Student: What is the target, and where does the binder sit?

Tutor: It is a tail assembly chaperone protein, possibly one domain of it. The binder, a nanobody, sits against several helices and a pair of strands. Structures and outcomes here are computed, with each verdict drawn from a predicted interface rather than a measurement.

Student: The target sequence is: MSNLSAFLHPVTAHEEKEIVISDRFRDEAGNPVPFKIRALTQEENDALIKQSTRRVKVNGQPTEQLDSVDFSRRLVVAATVEPDFKNSELCQAYGVLDPLQVPGKMLFSGEYSKLLQAINDLSGFGGAEDEVKN

The starting nanobody, numbered sequentially, is: QVQLQESGGGLEQPGGSLRLSCATSGVTSDPLQIGWYRQAPGKQRELVATFLPGDWKVYADFVEGRFTISRDNAKNTVYLQMNGLRPEDTAVYYCHAELGYFTGDDTENYWGQGTQVTVSS

The two are predicted to dock like this:
Amino acid sequence: MSNLSAFLHPVTAHEEKEIVISDRFRDEAGNPVPFKIRALTQEENDALIKQSTRRVKVNGQPTEQLDSVDFSRRLVVAATVEPDFKNSELCQAYGVLDPLQVPGKMLFSGEYSKLLQAINDLSGFGGAEDEVKN
Amino acid sequence: QVQLQESGGGLEQPGGSLRLSCATSGVTSDPLQIGWYRQAPGKQRELVATFLPGDWKVYADFVEGRFTISRDNAKNTVYLQMNGLRPEDTAVYYCHAELGYFTGDDTENYWGQGTQVTVSS
């Protein structure tokens, strides 16, 4: 009985995180405004992979190839709670119609990489413990 | 200058295990992708597992926790540990690398020659 309850009511505090990606985004008091990110479920991650998979030909061989750039963009938009990259005023401010283009217009390369790494860390993907030593 | 060489394929029974290796050369330390695709006879080549930058792992849904991708950067080698093998895993497994930048349109894709995995009685 008690062990089942743990799976019915997981601690949700680990599903979101605030992180200051850049000092360039400040509130009225001049304090940096953090980004708020969330972890993705496996189901969400699978959906992004499918959305980012392209049918191409490699040397005449039909291939379902992951478009890693498109996947990265979809992941950043899906996993970022604040700012909401789908917000139409935000898209308009950065001169794009497609929310997937907003992070690349908004963030410097290092800031983009920092955000992507933070999302990866929150979702439990990666780390040196996965390397195989011989 | 980029070279990818697979090894470790073979014949196994259902429920068995194999470990595939891909020796790499000319691949940067943080490629857009470095991993494994497979192609069964009469089917499309499809993603199995790959690393994205920052050691971020992506698995196809059919893997269902049975396979684990890993890498040893000191040996420039990427591995695929395959457990719980099924007959539908029978395919040629290809090492794949994609080089470039997330902000660039010109990515380059490289493929190995493949290693055969056969799962049957």
């Amino acid at each position: 009985m008690s062990n089942l309850s743990a799976f019915l009511h997981p601690v949700t505090a680990h599903e979101e995180k605030e992180i200051v990606i850049s000092d360039r985004f400040r509130d009225e008091a001049g304090n940096p405004v953090p980004f708020k990110i969330r972890a993705l479920t496996q189901e969400e991650n699978d959906a992004l992979i499918k959305q980012s998979t392209r049918r191409v030909k490699v040397n005449g061989q039909p291939t379902e190839q992951l478009d890693s750039v498109d996947f990265s963009r979809r992941l950043v938009v899906a996993a970022t709670v604040e700012p909401d990259f789908k917000n139409s005023e935000l898209c308009q401010a950065y001169g794009v119609l497609d929310p997937l283009q907003v992070p690349g217009k908004m963030l410097f390369s290092g800031e983009y990489s920092k955000l992507l790494q933070a999302i990866n860390d929150l979702s439990g993907f990666g780390g040196a413990e996965d390397e195989v030593k011989n | 200058q980029v070279q990818l060489q697979e090894s470790g394929g073979g014949l196994e029974q259902p429920g068995g295990s194999l470990r595939l290796s891909c020796a790499t050369s000319g691949v940067t330390s943080d490629p857009l992708q470095i991993g494994w695709y497979r192609q069964a006879p009469g089917k499309q080549r499809e993603l199995v597992a790959t690393f994205l930058p920052g050691d971020w792992k992506v698995y196809a849904d059919f893997v269902e926790g049975r396979f684990t991708i890993s890498r040893d950067n000191a040996k420039n080698t990427v591995y695929l540990q395959m457990n719980g093998l099924r007959p539908e895993d029978t395919a040629v497994y290809y090492c794949h690398a994609e080089l470039g930048y997330f902000t660039g349109d010109d990515t380059e894709n490289y493929w190995g020659q493949g290693t055969q995995v056969t799962v049957s009685s």

The first trial is Q33E+D55N. What happens?

Tutor: In CDR1, Q33 contacts target L66 and S68, hydrogen-bonding to L66's backbone. In CDR2, D55 lies near the target's like-charged E131. The variant ranks lower, with no reliable placement. Glutamate cannot donate a hydrogen bond as glutamine can, which may contribute.

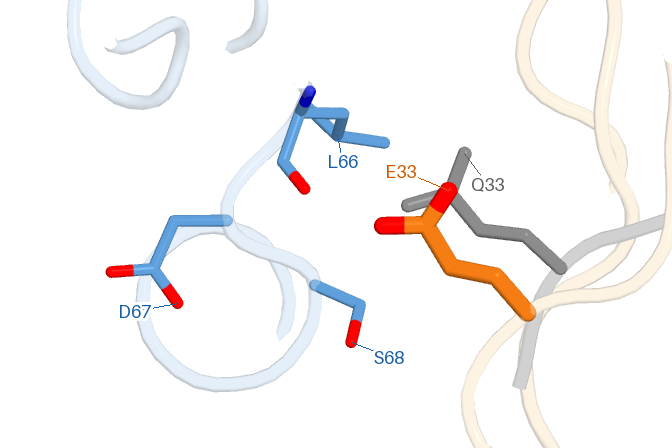
Q33E near L66, D67 and S68, with the old side chain gray, the new orange and target residues blue. Only one of the repeated predictions is pictured each time, with dashes for its possible hydrogen bonds; the description keeps to bonds found in a majority of the models.

Student: What about L52I?

Tutor: L52, in CDR2, rests against target F71. Binding becomes far less likely, by the model, and no convincing complex forms. Branching nearer the backbone may fit this version of the loop poorly.

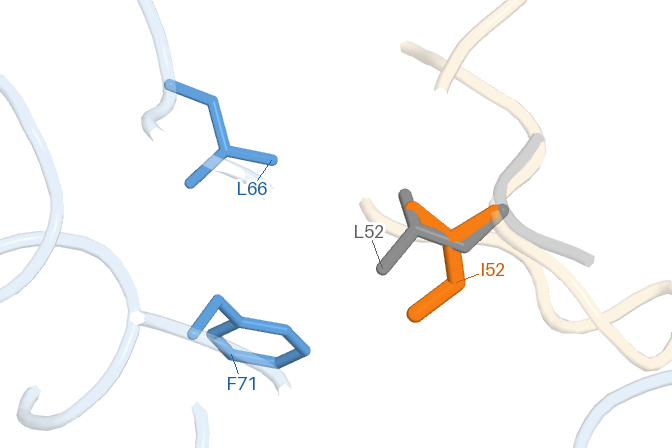
L52I overlaid on the parent's pose, beside target L66 and F71.

Student: And L32I+Q33F?

Tutor: L32 grazes target S68 and V69, while Q33 bonds to L66. The modelled interface deteriorates sharply, leaving the pose uncertain. Phenylalanine lacks glutamine's hydrogen-bonding amide, though either swap could be responsible.

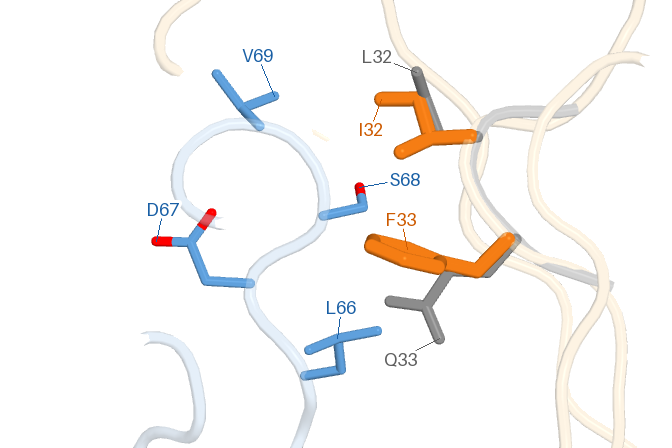
L32I+Q33F on the parent's pose, near target L66, S68 and V69.

Student: How does V58F fare?

Tutor: The binder's V58, in CDR2, nestles against target I49 and F71. This ranks lower, without a dependable pose. A ring may be too large there.

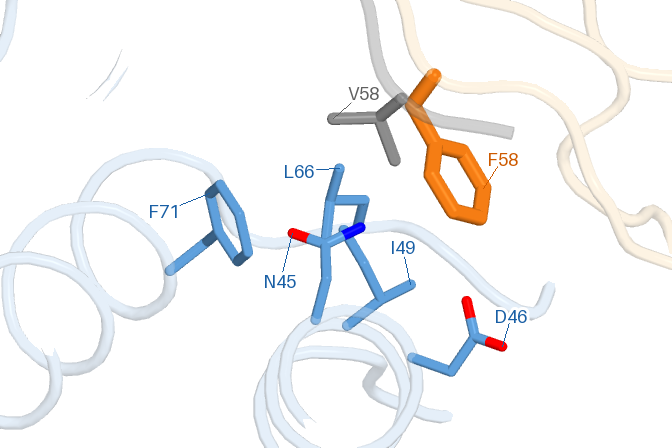
V58F beside target I49, L66 and F71.

Student: What about K57V+V58W+F102A?

Tutor: K57 forms a salt bridge with target D130, V58 meets I49 and F71, and CDR3's F102 covers V69, S72 and L116. Together the swaps are expected to reduce affinity greatly. The placement is unresolved; lost charge, crowding and a missing ring could each contribute.

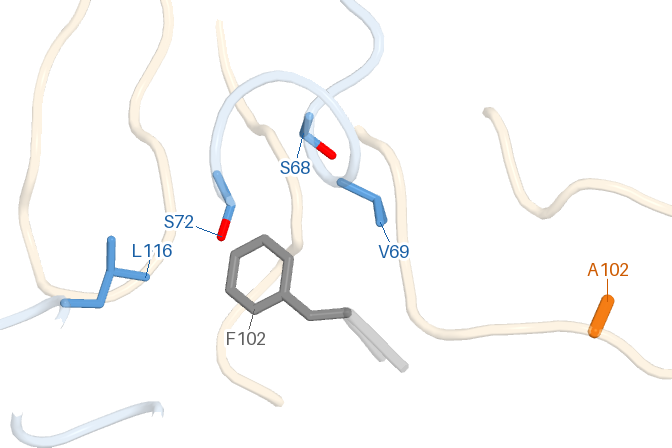
F102A on the parent's pose, near target V69, S72 and L116.

Student: And T103W+T107R?

Tutor: Neither CDR3 threonine touches the target consistently. The modelled interface improves, so both swaps enter the parent sequence. W103 lies against target G104 and Y112, and R107 pairs with D67 and touches V69, although F102 leaves L116. The longer side chains probably help by reaching unused surface, but their shares are unknown.

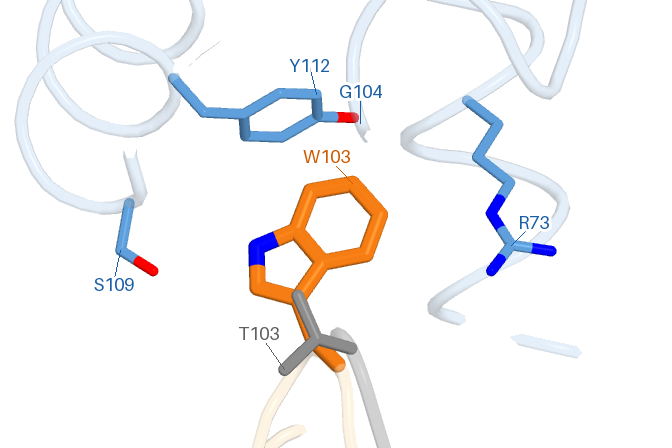
T103W near target G104, S109 and Y112.

Student: What does G54S do?

Tutor: The backbone of G54, in CDR2, hydrogen-bonds to target N120. Serine ranks much lower and yields no trustworthy pose. It may disturb the loop's shape, but the cause is unclear.

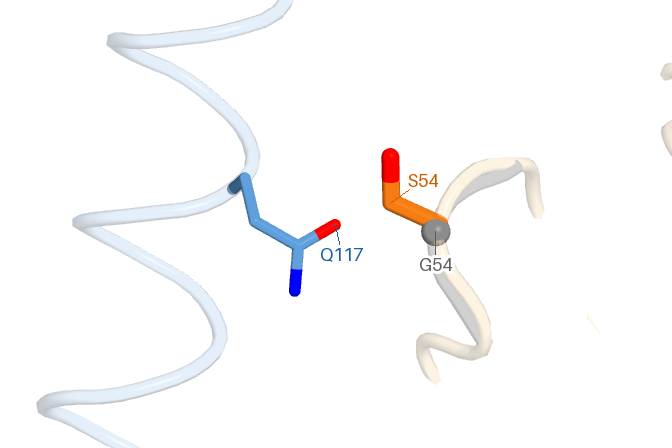
G54S on the parent's pose, near target Q117.

Student: And Q33Y?

Tutor: Q33 still holds target L66's backbone and touches S68. The model makes binding much less likely and finds no firm placement. This lone swap suggests that a ring cannot stand in for glutamine's slim, polar side chain.

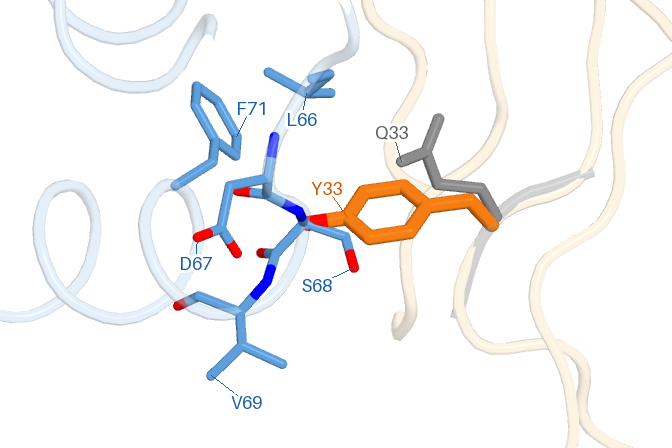
Q33Y on the parent's pose, near target L66, S68 and F71.

Student: What about T50V+V58F?

Tutor: T50, in CDR2, brushes target L66, while V58 contacts I49, L66 and F71. Predicted affinity falls steeply. V50 still only brushes L66, and F58 keeps just I49. Q33 also loses its packing against L66, and F102 against Y112, suggesting that the ring pushes the surfaces apart.

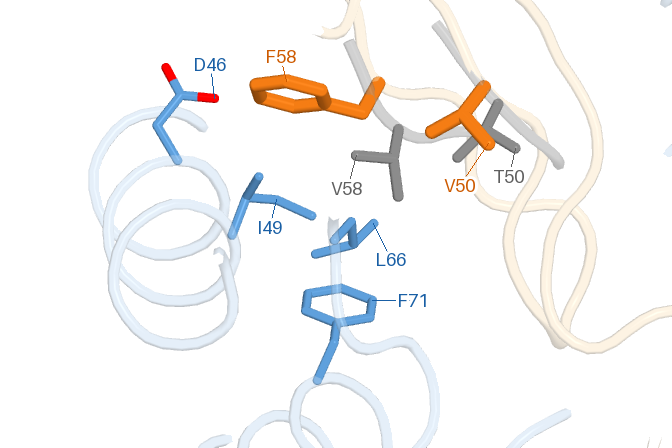
T50V+V58F near target I49, L66 and F71.

Student: And D55Q?

Tutor: D55 now only skims target N120. The ranking is essentially unchanged, and the parent sequence stays. Q55 brushes N120 and F125 through G127, apparently too lightly to matter.

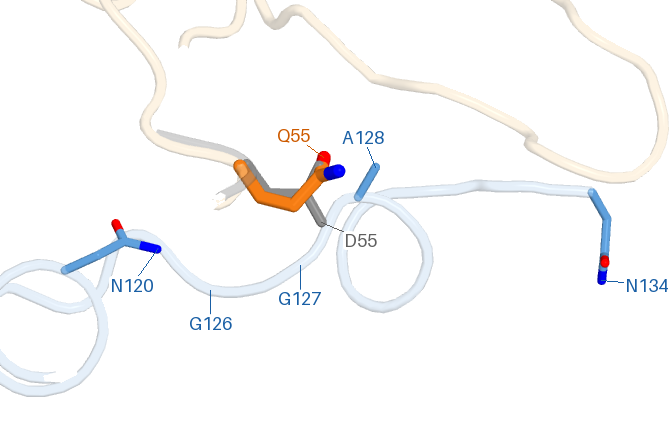
D55Q near target N120, G126 and G127.

Student: What happens with L52I+G54T+D55N?

Tutor: L52 contacts target L66, S68 and F71, G54 bonds to N120, and D55 skims it. The combination is expected to enhance affinity and becomes the parent sequence. I52 retains S68 and F71, T54 hydrogen-bonds to Q117, and N55 remains peripheral. Binder L32 gains a backbone bond to S68 and D61 a salt bridge to K50, while E46 approaches the like-charged E64. Binder E98 loses its bond to S68, and R107 its contacts. L52I alone ranks far lower in the starting design, so its effect seems to depend on the surrounding sequence.

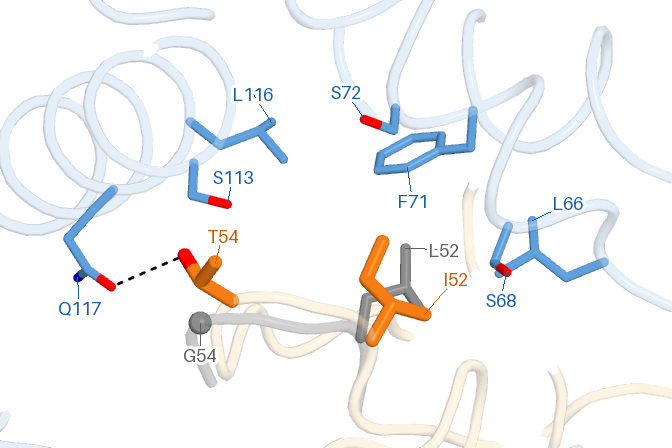
L52I+G54T near target S68, F71 and Q117.

Student: And I52Y+P53R+F102Y?

Tutor: I52 touches target S68 and F71, P53 grazes L116, and F102 covers V69, S72 and Y112. The modelled interface deteriorates greatly. Y52 bonds to S68's backbone, R53 only grazes L116, and Y102 bonds to S113 but leaves V69 and S72. Despite other new contacts, the L32–S68 and T54–Q117 bonds disappear. Added bulk and the loss of a rigid proline may reshape CDR2.

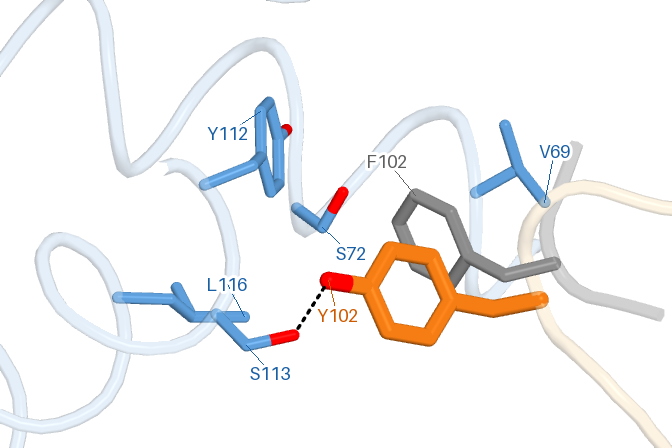
F102Y near target V69, Y112 and S113.

Student: What about Y110W?

Tutor: Y110, in CDR3, has no lasting target contact. The variant ranks about level and is not kept. W110 makes none either, which probably explains it, though binder Y79 picks up target V132.

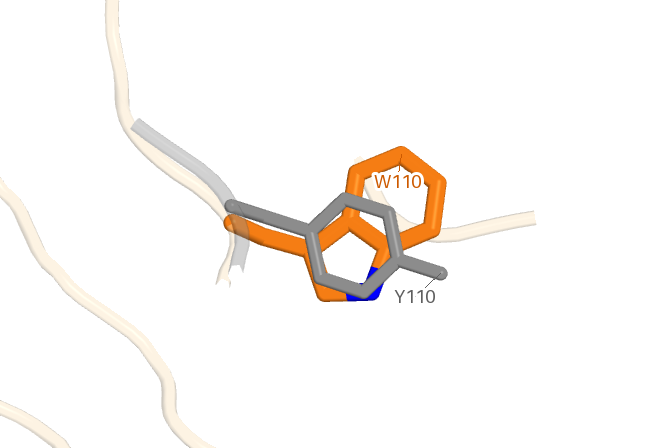
Y110W, with no target residue close enough to draw.

Student: And F102Y alone?

Tutor: F102 lies against target V69, S72 and Y112. Predicted affinity holds steady, and the parent sequence stays. Y102 adds a hydrogen bond to Y112 but leaves S72, while W56 loses F71 and I119, so the changes may cancel. This points toward the CDR2 swaps as the previous triple's problem.

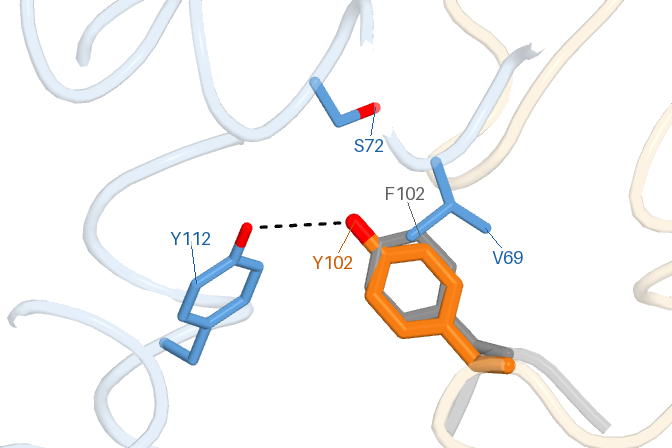
F102Y beside target V69, S72 and Y112.

Student: What does W56I do?

Tutor: W56, in CDR2, spreads over target F71, L75, I119, N120 and S123. Isoleucine ranks higher and is kept. It touches only L116 and N120, so the contacts alone do not explain the gain; a smaller side chain may let the loop settle more comfortably.

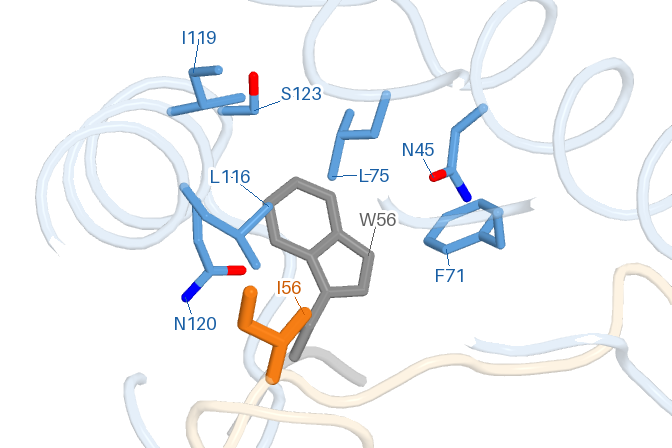
W56I near target F71, L116 and N120.

Student: Which design is best overall?

Tutor: The one carrying L52I+G54T+D55N+W56I+T103W+T107R. It ranks far higher than the start, with a confidently predicted interface.

Its sequence is: QVQLQESGGGLEQPGGSLRLSCATSGVTSDPLQIGWYRQAPGKQRELVATFIPTNIKVYADFVEGRFTISRDNAKNTVYLQMNGLRPEDTAVYYCHAELGYFWGDDRENYWGQGTQVTVSS

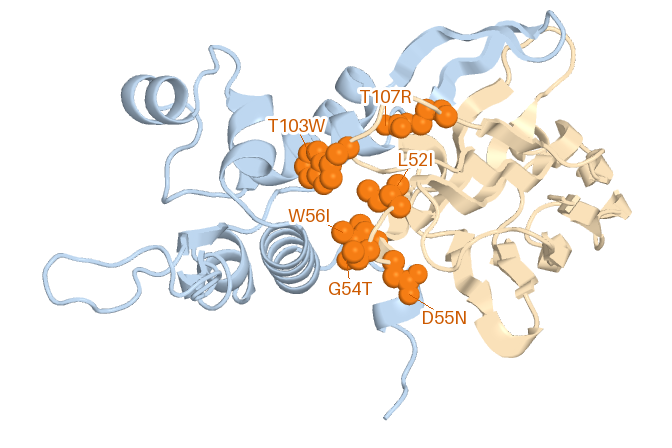
The final complex, with the target pale blue, the binder pale orange and changed side chains as orange spheres.

Student: So what does this target want from a binder?

Tutor: The predictions favor polar partners along the target's strands: binder Q33 and Y37 bond to L66's backbone, R45 pairs backbone to backbone with P62 and E64, and Q39 and N109 bond to Q61 and Q65. Binder D61 supplies a negative charge for target K50.

On the helices, they favor compact hydrophobic side chains: binder V58 against I49 and F71, I56 against L116, and I52 against F71, the last supported only alongside T54 and N55, with T54 bonding to Q117. Aromatic rings suit binder positions 102 and 103, beside target Y112.

They disfavor rings at 33 and 58, and probably extra bulk at 52 and 53. Isolated CDR2 swaps call for caution, because their predicted effects can depend on their neighbors.